# Side-chain swaps in a nanobody designed against a DinB-like protein

The starting design is a 118-residue nanobody that sets its three binding loops (CDRs) and part of its framework against helices and loops of a DinB-like domain-containing protein from Flavobacteriales.

Target: MKYLLTLFLFMSTLFISAQDTVVQTSVNGLLSHNLNQISSLANAFTEEQYDWRPAEGVRSVGEVILHTAAANYFLVSKLGFPIPADVDMAGMEKIKGKQQILEALNKSFAYAIEKIGETKSDDFSKEIDLGFNKLTTVATMMVVLEHTGEHKGQLIAYARANGIKPSWSN

Starting binder: QVQLQESGGGLVQPGGSLRLSCAASGSFSSLNVVGWYRQVPGKERELVATITSNGVTTFADSARGRFTISRGNAKNTVYLQMNNLKPEDTAVYYCWSINVFESPVATWGQGTQVTVSS

CDR1 and CDR3 meet around target Phe74, CDR2 follows target Ser77 to Ala85, and the framework reaches target Asp88 and Ala90. Numbering is sequential along each chain, not by an antibody scheme, and residues belong to the binder unless marked as the target's. However plausible, all structures and binding effects here are computed, not measured.

## 1. Position 33

This mutant has threonine in place of Val33, which rests against target Phe74 and Ile83. Introduced into the starting design, the swap produces a large predicted loss in binding. No reliable binding arrangement emerges. The two side chains are similar in size, so the likely cost is burying a hydroxyl among hydrophobic neighbours.

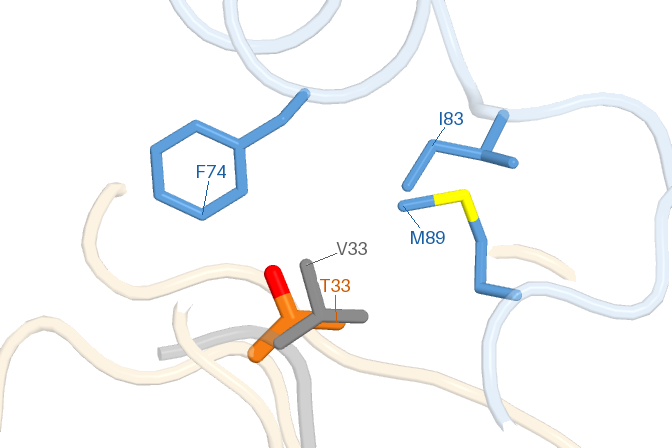
Threonine in place of Val33 near target Phe74 and Ile83, with the old side chain gray, the new one orange and target residues blue. Here and below, any dashes link polar atoms that lie close in one sampled model; some don't hold up in repeat predictions, and the text doesn't count them.

## 2. Positions 53 and 98

Threonine stands in place of Ser53, which hydrogen-bonds to target Lys78, and aspartate in place of Ile98, which grazes target Met89 and Ala90. Predicted binding deteriorates sharply. The binder's placement becomes uncertain, perhaps because a charge now faces a nonpolar patch.

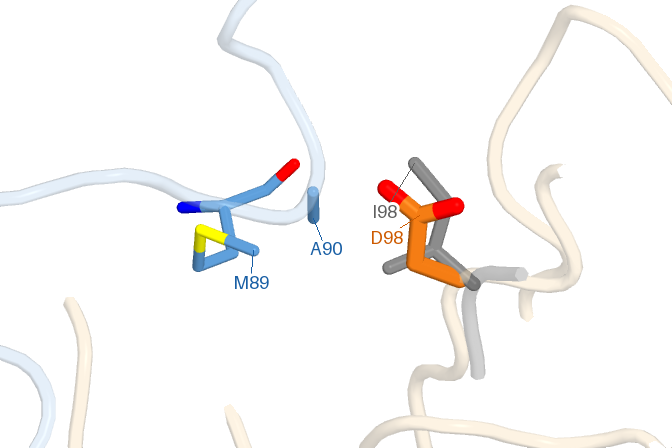
Aspartate in place of Ile98, overlaid on the parent's pose, with target Met89 and Ala90.

## 3. Positions 30, 33 and 101

The swaps are leucine in place of Ser30, phenylalanine in place of Val33 and leucine in place of Phe101. Ser30 hydrogen-bonds to target Lys78 and Gly131, and the others touch target Phe74. In short, the prediction is much worse. No dependable complex forms, and crowding at position 33 is one possible cause.

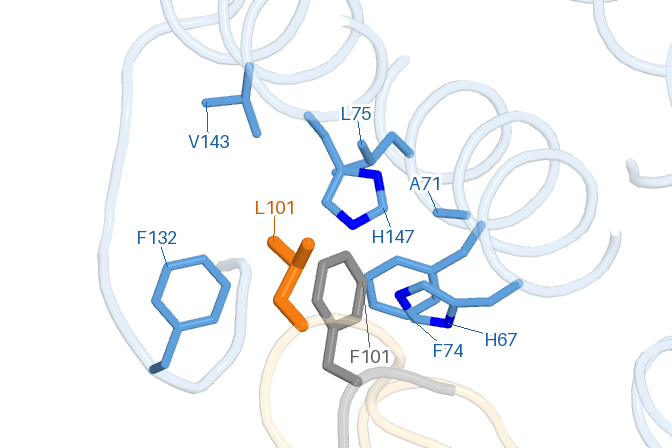
Leucine in place of Phe101, with target Ala71, Phe74, Leu75 and His147.

## 4. Positions 53, 59 and 104

This mutant carries glutamine in place of Ser53, aspartate in place of Phe59 and asparagine in place of Pro104. The old residues respectively hydrogen-bond to target Lys78, graze target Ala85 and lean on target Glu93. The mutant shows poorer predicted binding. Asn104 keeps its contact, but hydrogen bonds to target Lys78, Ser77 and Arg59 are lost, which may explain the decline.

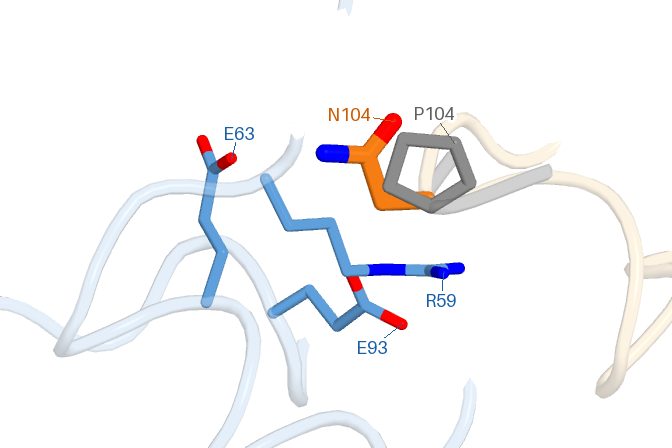
Asparagine in place of Pro104, with target Arg59, Glu63 and Glu93.

## 5. Position 58

Lysine goes in place of Thr58, which hydrogen-bonds to the backbone of target Ile83 and nestles against target Ile83 and Ala85. In the parent sequence, this produces a large computed loss in binding. No convincing fit is found, probably because a long, charged chain cannot reproduce threonine's close contacts.

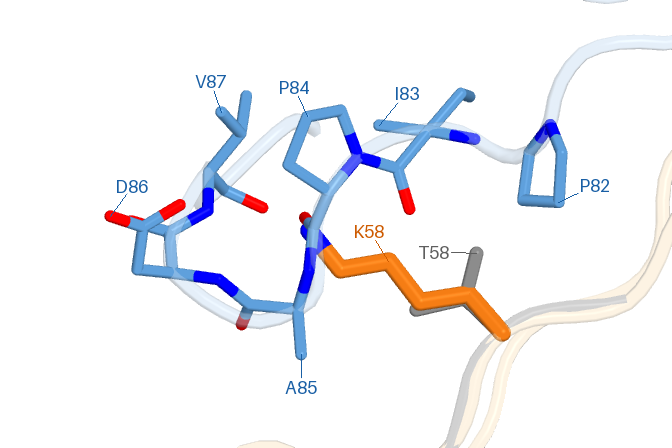
Lysine in place of Thr58, overlaid on the parent's pose, with target Ile83 and Ala85.

## 6. Position 104

Valine goes in place of Pro104, which lies against target Glu93. Modelled binding persists essentially unchanged. Valine keeps that contact and adds target Arg59 and Glu63, so extra contacts need not bring a gain. The swap is not kept.

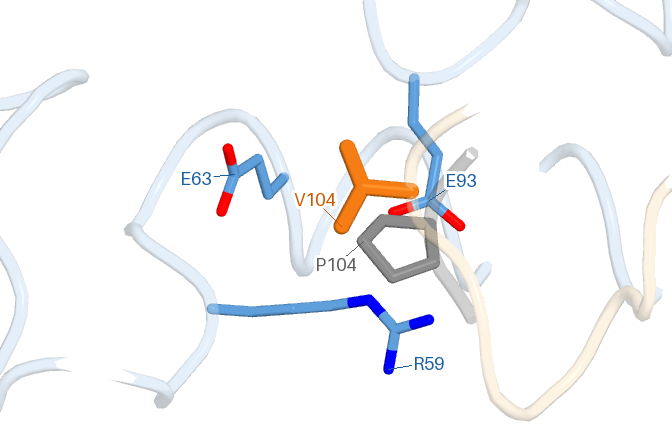
Valine in place of Pro104, with target Arg59, Glu63 and Glu93.

## 7. Positions 30, 56 and 104

Aspartate stands in place of the hydrogen-bonding Ser30, and glutamate in place of both Val56, which touches target Gly80 and Pro82, and Pro104, beside target Glu93. Put briefly, the prediction is far worse. The binder finds no clear position. Lost nonpolar packing or repulsion from target Glu93 and Asp129 could contribute.

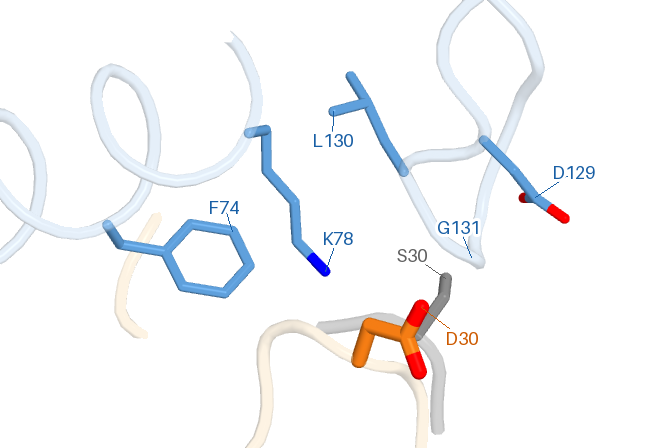
Aspartate in place of Ser30, with target Lys78, Asp129 and Gly131.

## 8. Positions 31, 54 and 100

The swaps are phenylalanine in place of Leu31, leucine in place of Asn54 and histidine in place of Val100. Leu31 touches target Phe74, Leu130 and Phe132, Asn54 hydrogen-bonds to the target backbone at Ser77 and Lys78, and Val100 covers target Ala70 and Ala71. The mutant shows much poorer predicted binding. With no trustworthy structure, overcrowding is only a guess.

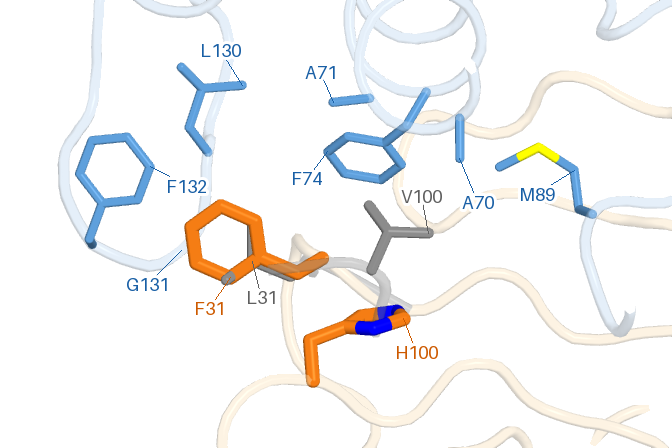
Histidine in place of Val100 and phenylalanine in place of Leu31, overlaid on the parent's pose, with target Ala71, Phe74 and Phe132.

## 9. Positions 30, 31 and 54

This mutant has threonine in place of Ser30, glutamine in place of Leu31 and histidine in place of Asn54, residues that engage target Phe74, Lys78 and their surroundings. Together the swaps produce a large predicted loss in binding. The complex is poorly defined, possibly because the replacements disturb hydrogen bonds around target Lys78.

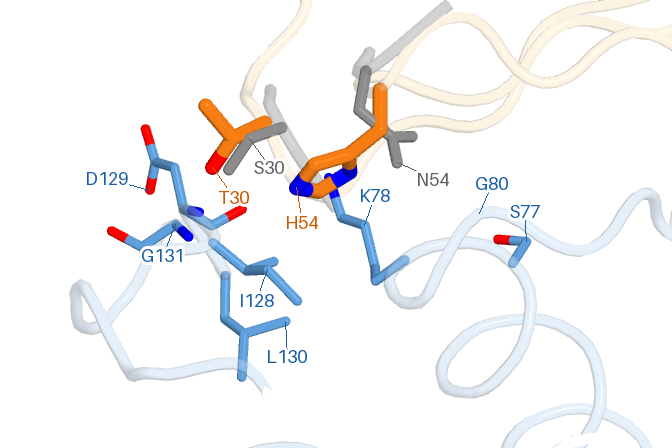
Histidine in place of Asn54 and threonine in place of Ser30, overlaid on the parent's pose, with target Ser77, Lys78 and Gly131.

## 10. Positions 31, 57, 101 and 105

The swaps are glycine in place of Leu31, serine in place of Thr57, isoleucine in place of Phe101 and aspartate in place of Val105. Leu31 and Phe101 flank target Phe74, while Thr57 and Val105 brush target Pro82 and Lys94, respectively. Binding is predicted to improve, and this mutant becomes the parent sequence. Asp105 forms a salt bridge with target Lys94, and Ile101 meets target Phe74 and Phe132. The charge pair may outweigh lost packing at position 31 and lost hydrogen bonds at Val100, though no swap is isolated.

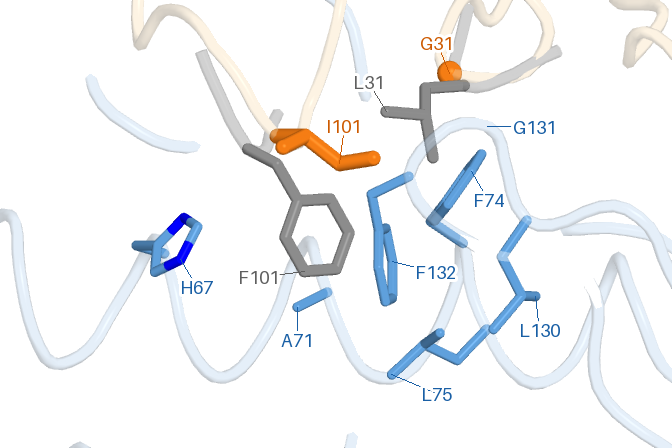
Isoleucine in place of Phe101 and glycine in place of Leu31, with target Phe74, Leu130 and Phe132.

## 11. Positions 53, 57 and 101

Aspartate goes in place of Ser53, the hydrogen-bond partner of target Lys78. Threonine returns in place of Ser57, near target Pro82, and phenylalanine in place of Ile101, on target Phe74 and Phe132. In a word, the prediction is better, and all three swaps carry forward. Asp53 and Phe101 both touch target Phe74, and Asp53 forms a salt bridge with target Lys78. That pairing plausibly offsets hydrogen bonds lost at Ser30, although the reversions may contribute.

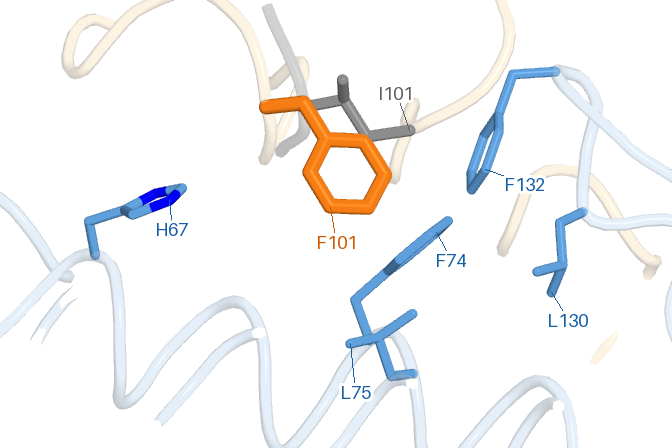
Phenylalanine in place of Ile101, with target Phe74, Leu75 and Phe132.

## 12. Position 101

Tryptophan stands in place of Phe101, which now rests only on target Phe74. The mutant shows better predicted binding and becomes the parent sequence. Trp101 reaches target Ala71, Phe74, Leu75 and His147, suggesting that its larger ring fills this mostly hydrophobic site more completely.

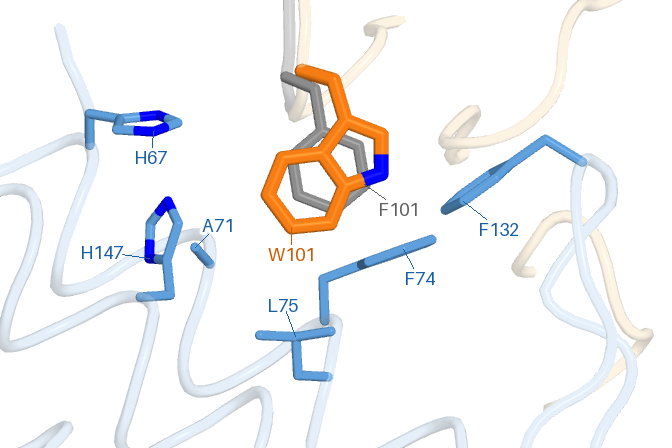
Tryptophan in place of Phe101, with target Ala71, Phe74, Leu75 and His147.

## 13. Positions 30, 32, 59 and 105

The swaps are threonine in place of Ser30, leucine in place of Asn32, and tyrosine in place of both Phe59 and Asp105. Ser30 hydrogen-bonds to the backbone of target Leu130, Asp105 pairs with target Lys94, and the others make only glancing contact. In the parent sequence, these produce a large predicted loss in binding. Tyr105 hydrogen-bonds to target Glu63, probably too little to replace the lost salt bridge and Ser30's bond.

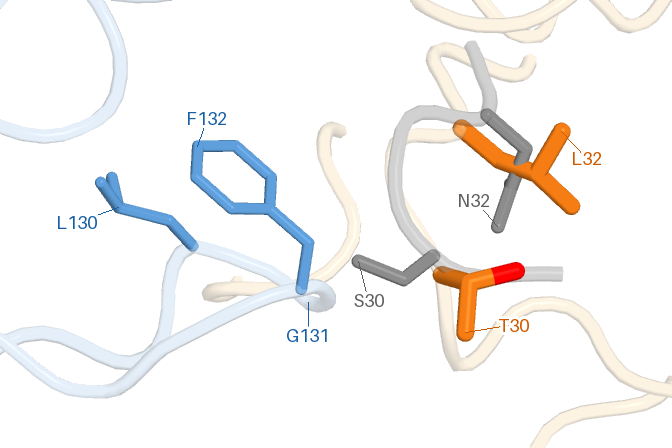
Threonine in place of Ser30 and leucine in place of Asn32, with target Leu130, Gly131 and Phe132.

## 14. Positions 30, 53, 54 and 100

This mutant has alanine in place of Ser30, glutamine in place of Asp53, serine in place of Asn54 and tyrosine in place of Val100. The first three hold target Leu130 or Lys78, and Val100 sits on target Ala71 and Phe74. Binding is expected to deteriorate severely. No credible arrangement results, perhaps because a charge pair disappears while tyrosine crowds the target helix.

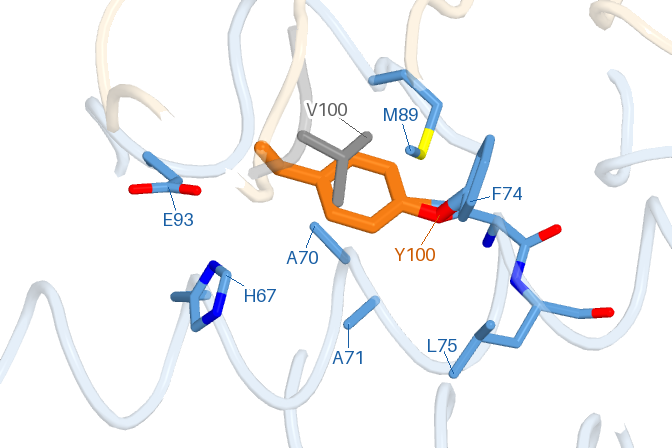
Tyrosine in place of Val100, with target His67, Ala71 and Phe74.

## 15. Positions 54, 96, 103 and 105

The swaps are leucine in place of Asn54, asparagine in place of Trp96, glycine in place of Ser103 and asparagine in place of Asp105. The old residues meet target Lys78, Ala90, Arg59 (faintly) and Lys94, respectively. In sum, the prediction is much worse. The binder cannot be placed reliably, and losing both tryptophan's broad surface and a salt bridge may be why.

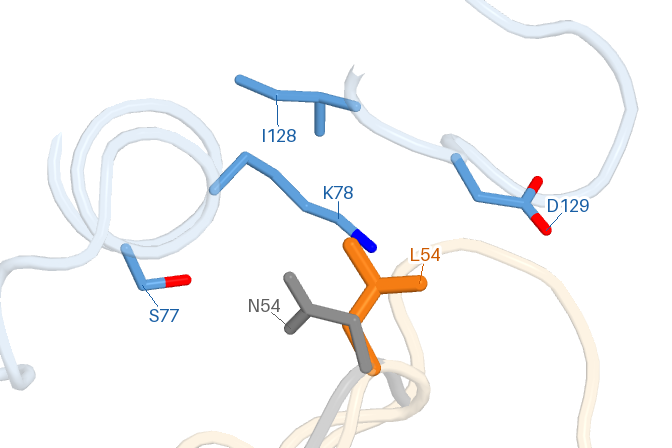
Leucine in place of Asn54, overlaid on the parent's pose, with target Ser77 and Lys78.

## 16. Positions 32 and 52

Aspartate goes in place of Asn32, which skims target Phe74, and isoleucine in place of Thr52, which lightly meets target Phe74, Ser77 and Ile83. The mutant shows better computed binding, and both swaps are kept. Ile52 presses against target Ser77 and Lys78, and Ser30 regains hydrogen bonds to target Lys78 and Asp129, although other CDR2 contacts loosen. Isoleucine's added nonpolar surface is a plausible cause. Asp32 has no lasting target contact but could act indirectly.

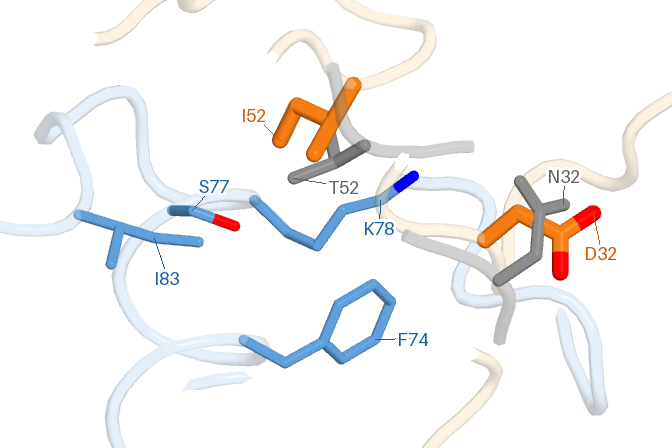
Isoleucine in place of Thr52 and aspartate in place of Asn32, with target Phe74, Ser77 and Lys78.

## 17. Positions 33, 54, 58 and 103

This mutant has threonine in place of Val33, glutamine in place of Asn54, leucine in place of Thr58 and glycine in place of the peripheral Ser103. Val33 touches target Phe74 and Ile83, while Asn54 and Thr58 hydrogen-bond to the target backbone. The swaps produce a large predicted loss in binding. Leu58 still packs against the target, but both backbone bonds vanish and Thr33 shifts to target Met89, changes that probably share responsibility.

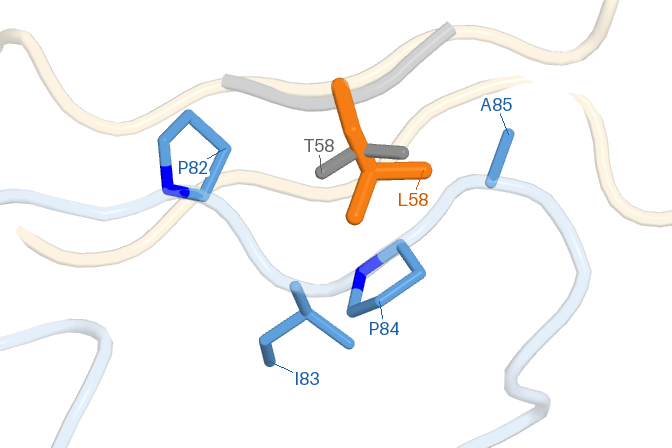
Leucine in place of Thr58, with target Ile83, Pro84 and Ala85.

## 18. Positions 31, 52 and 58

The swaps are asparagine in place of Gly31, threonine in place of Ile52 and serine in place of Thr58. Gly31 grazes target Phe74, Ile52 covers target Ser77 and Lys78, and Thr58 holds target Ile83 and Ala85. Predicted binding deteriorates greatly. Asn31 meets target Phe74 and Ser58 keeps the backbone hydrogen bond, but packing fades at positions 52 and 58, and Ser30 releases target Asp129. The missing nonpolar bulk may matter.

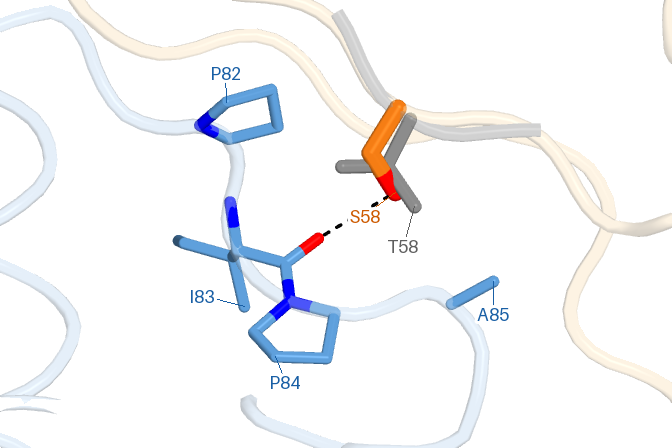
Serine in place of Thr58, with target Ile83 and Ala85.

## What the predictions favor

The best design is mutant 16, predicted to bind far better than the start. It carries Gly31, Asp32, Ile52, Asp53, Trp101 and Asp105.

Final binder: QVQLQESGGGLVQPGGSLRLSCAASGSFSSGDVVGWYRQVPGKERELVATIIDNGVTTFADSARGRFTISRGNAKNTVYLQMNNLKPEDTAVYYCWSINVWESPDATWGQGTQVTVSS

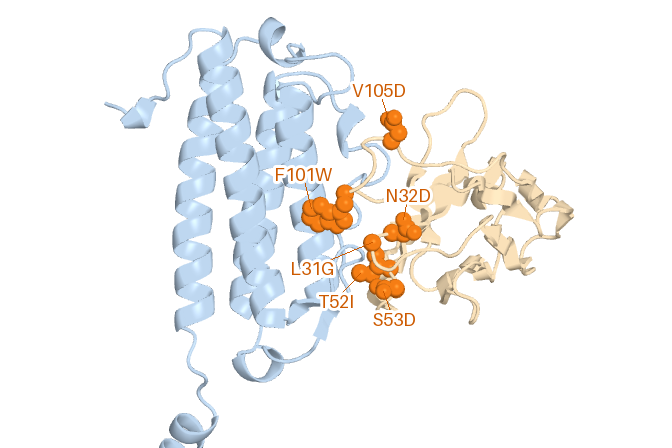
The whole final complex, with the target pale blue, the binder pale orange and side chains that differ from the start as orange spheres.

The predictions favor a hydrophobic centre around target Phe74, with a large aromatic at position 101 and compact valines at 33 and 100. Around it, they favor aspartates at 53 and 105 facing target Lys78 and Lys94, and isoleucine at 52. Of the gains, only tryptophan's is isolated by a single swap.

The favored designs also retain short hydrogen-bonding side chains at 30 and 54, Trp96 over target Ala90, and Thr58, which offers both a hydroxyl and a methyl group. Position 104 accepts proline or valine. The clearest things to avoid are threonine at 33 and lysine at 58. Evidence from combined swaps also argues against bulky rings at 100 and against removing either salt bridge.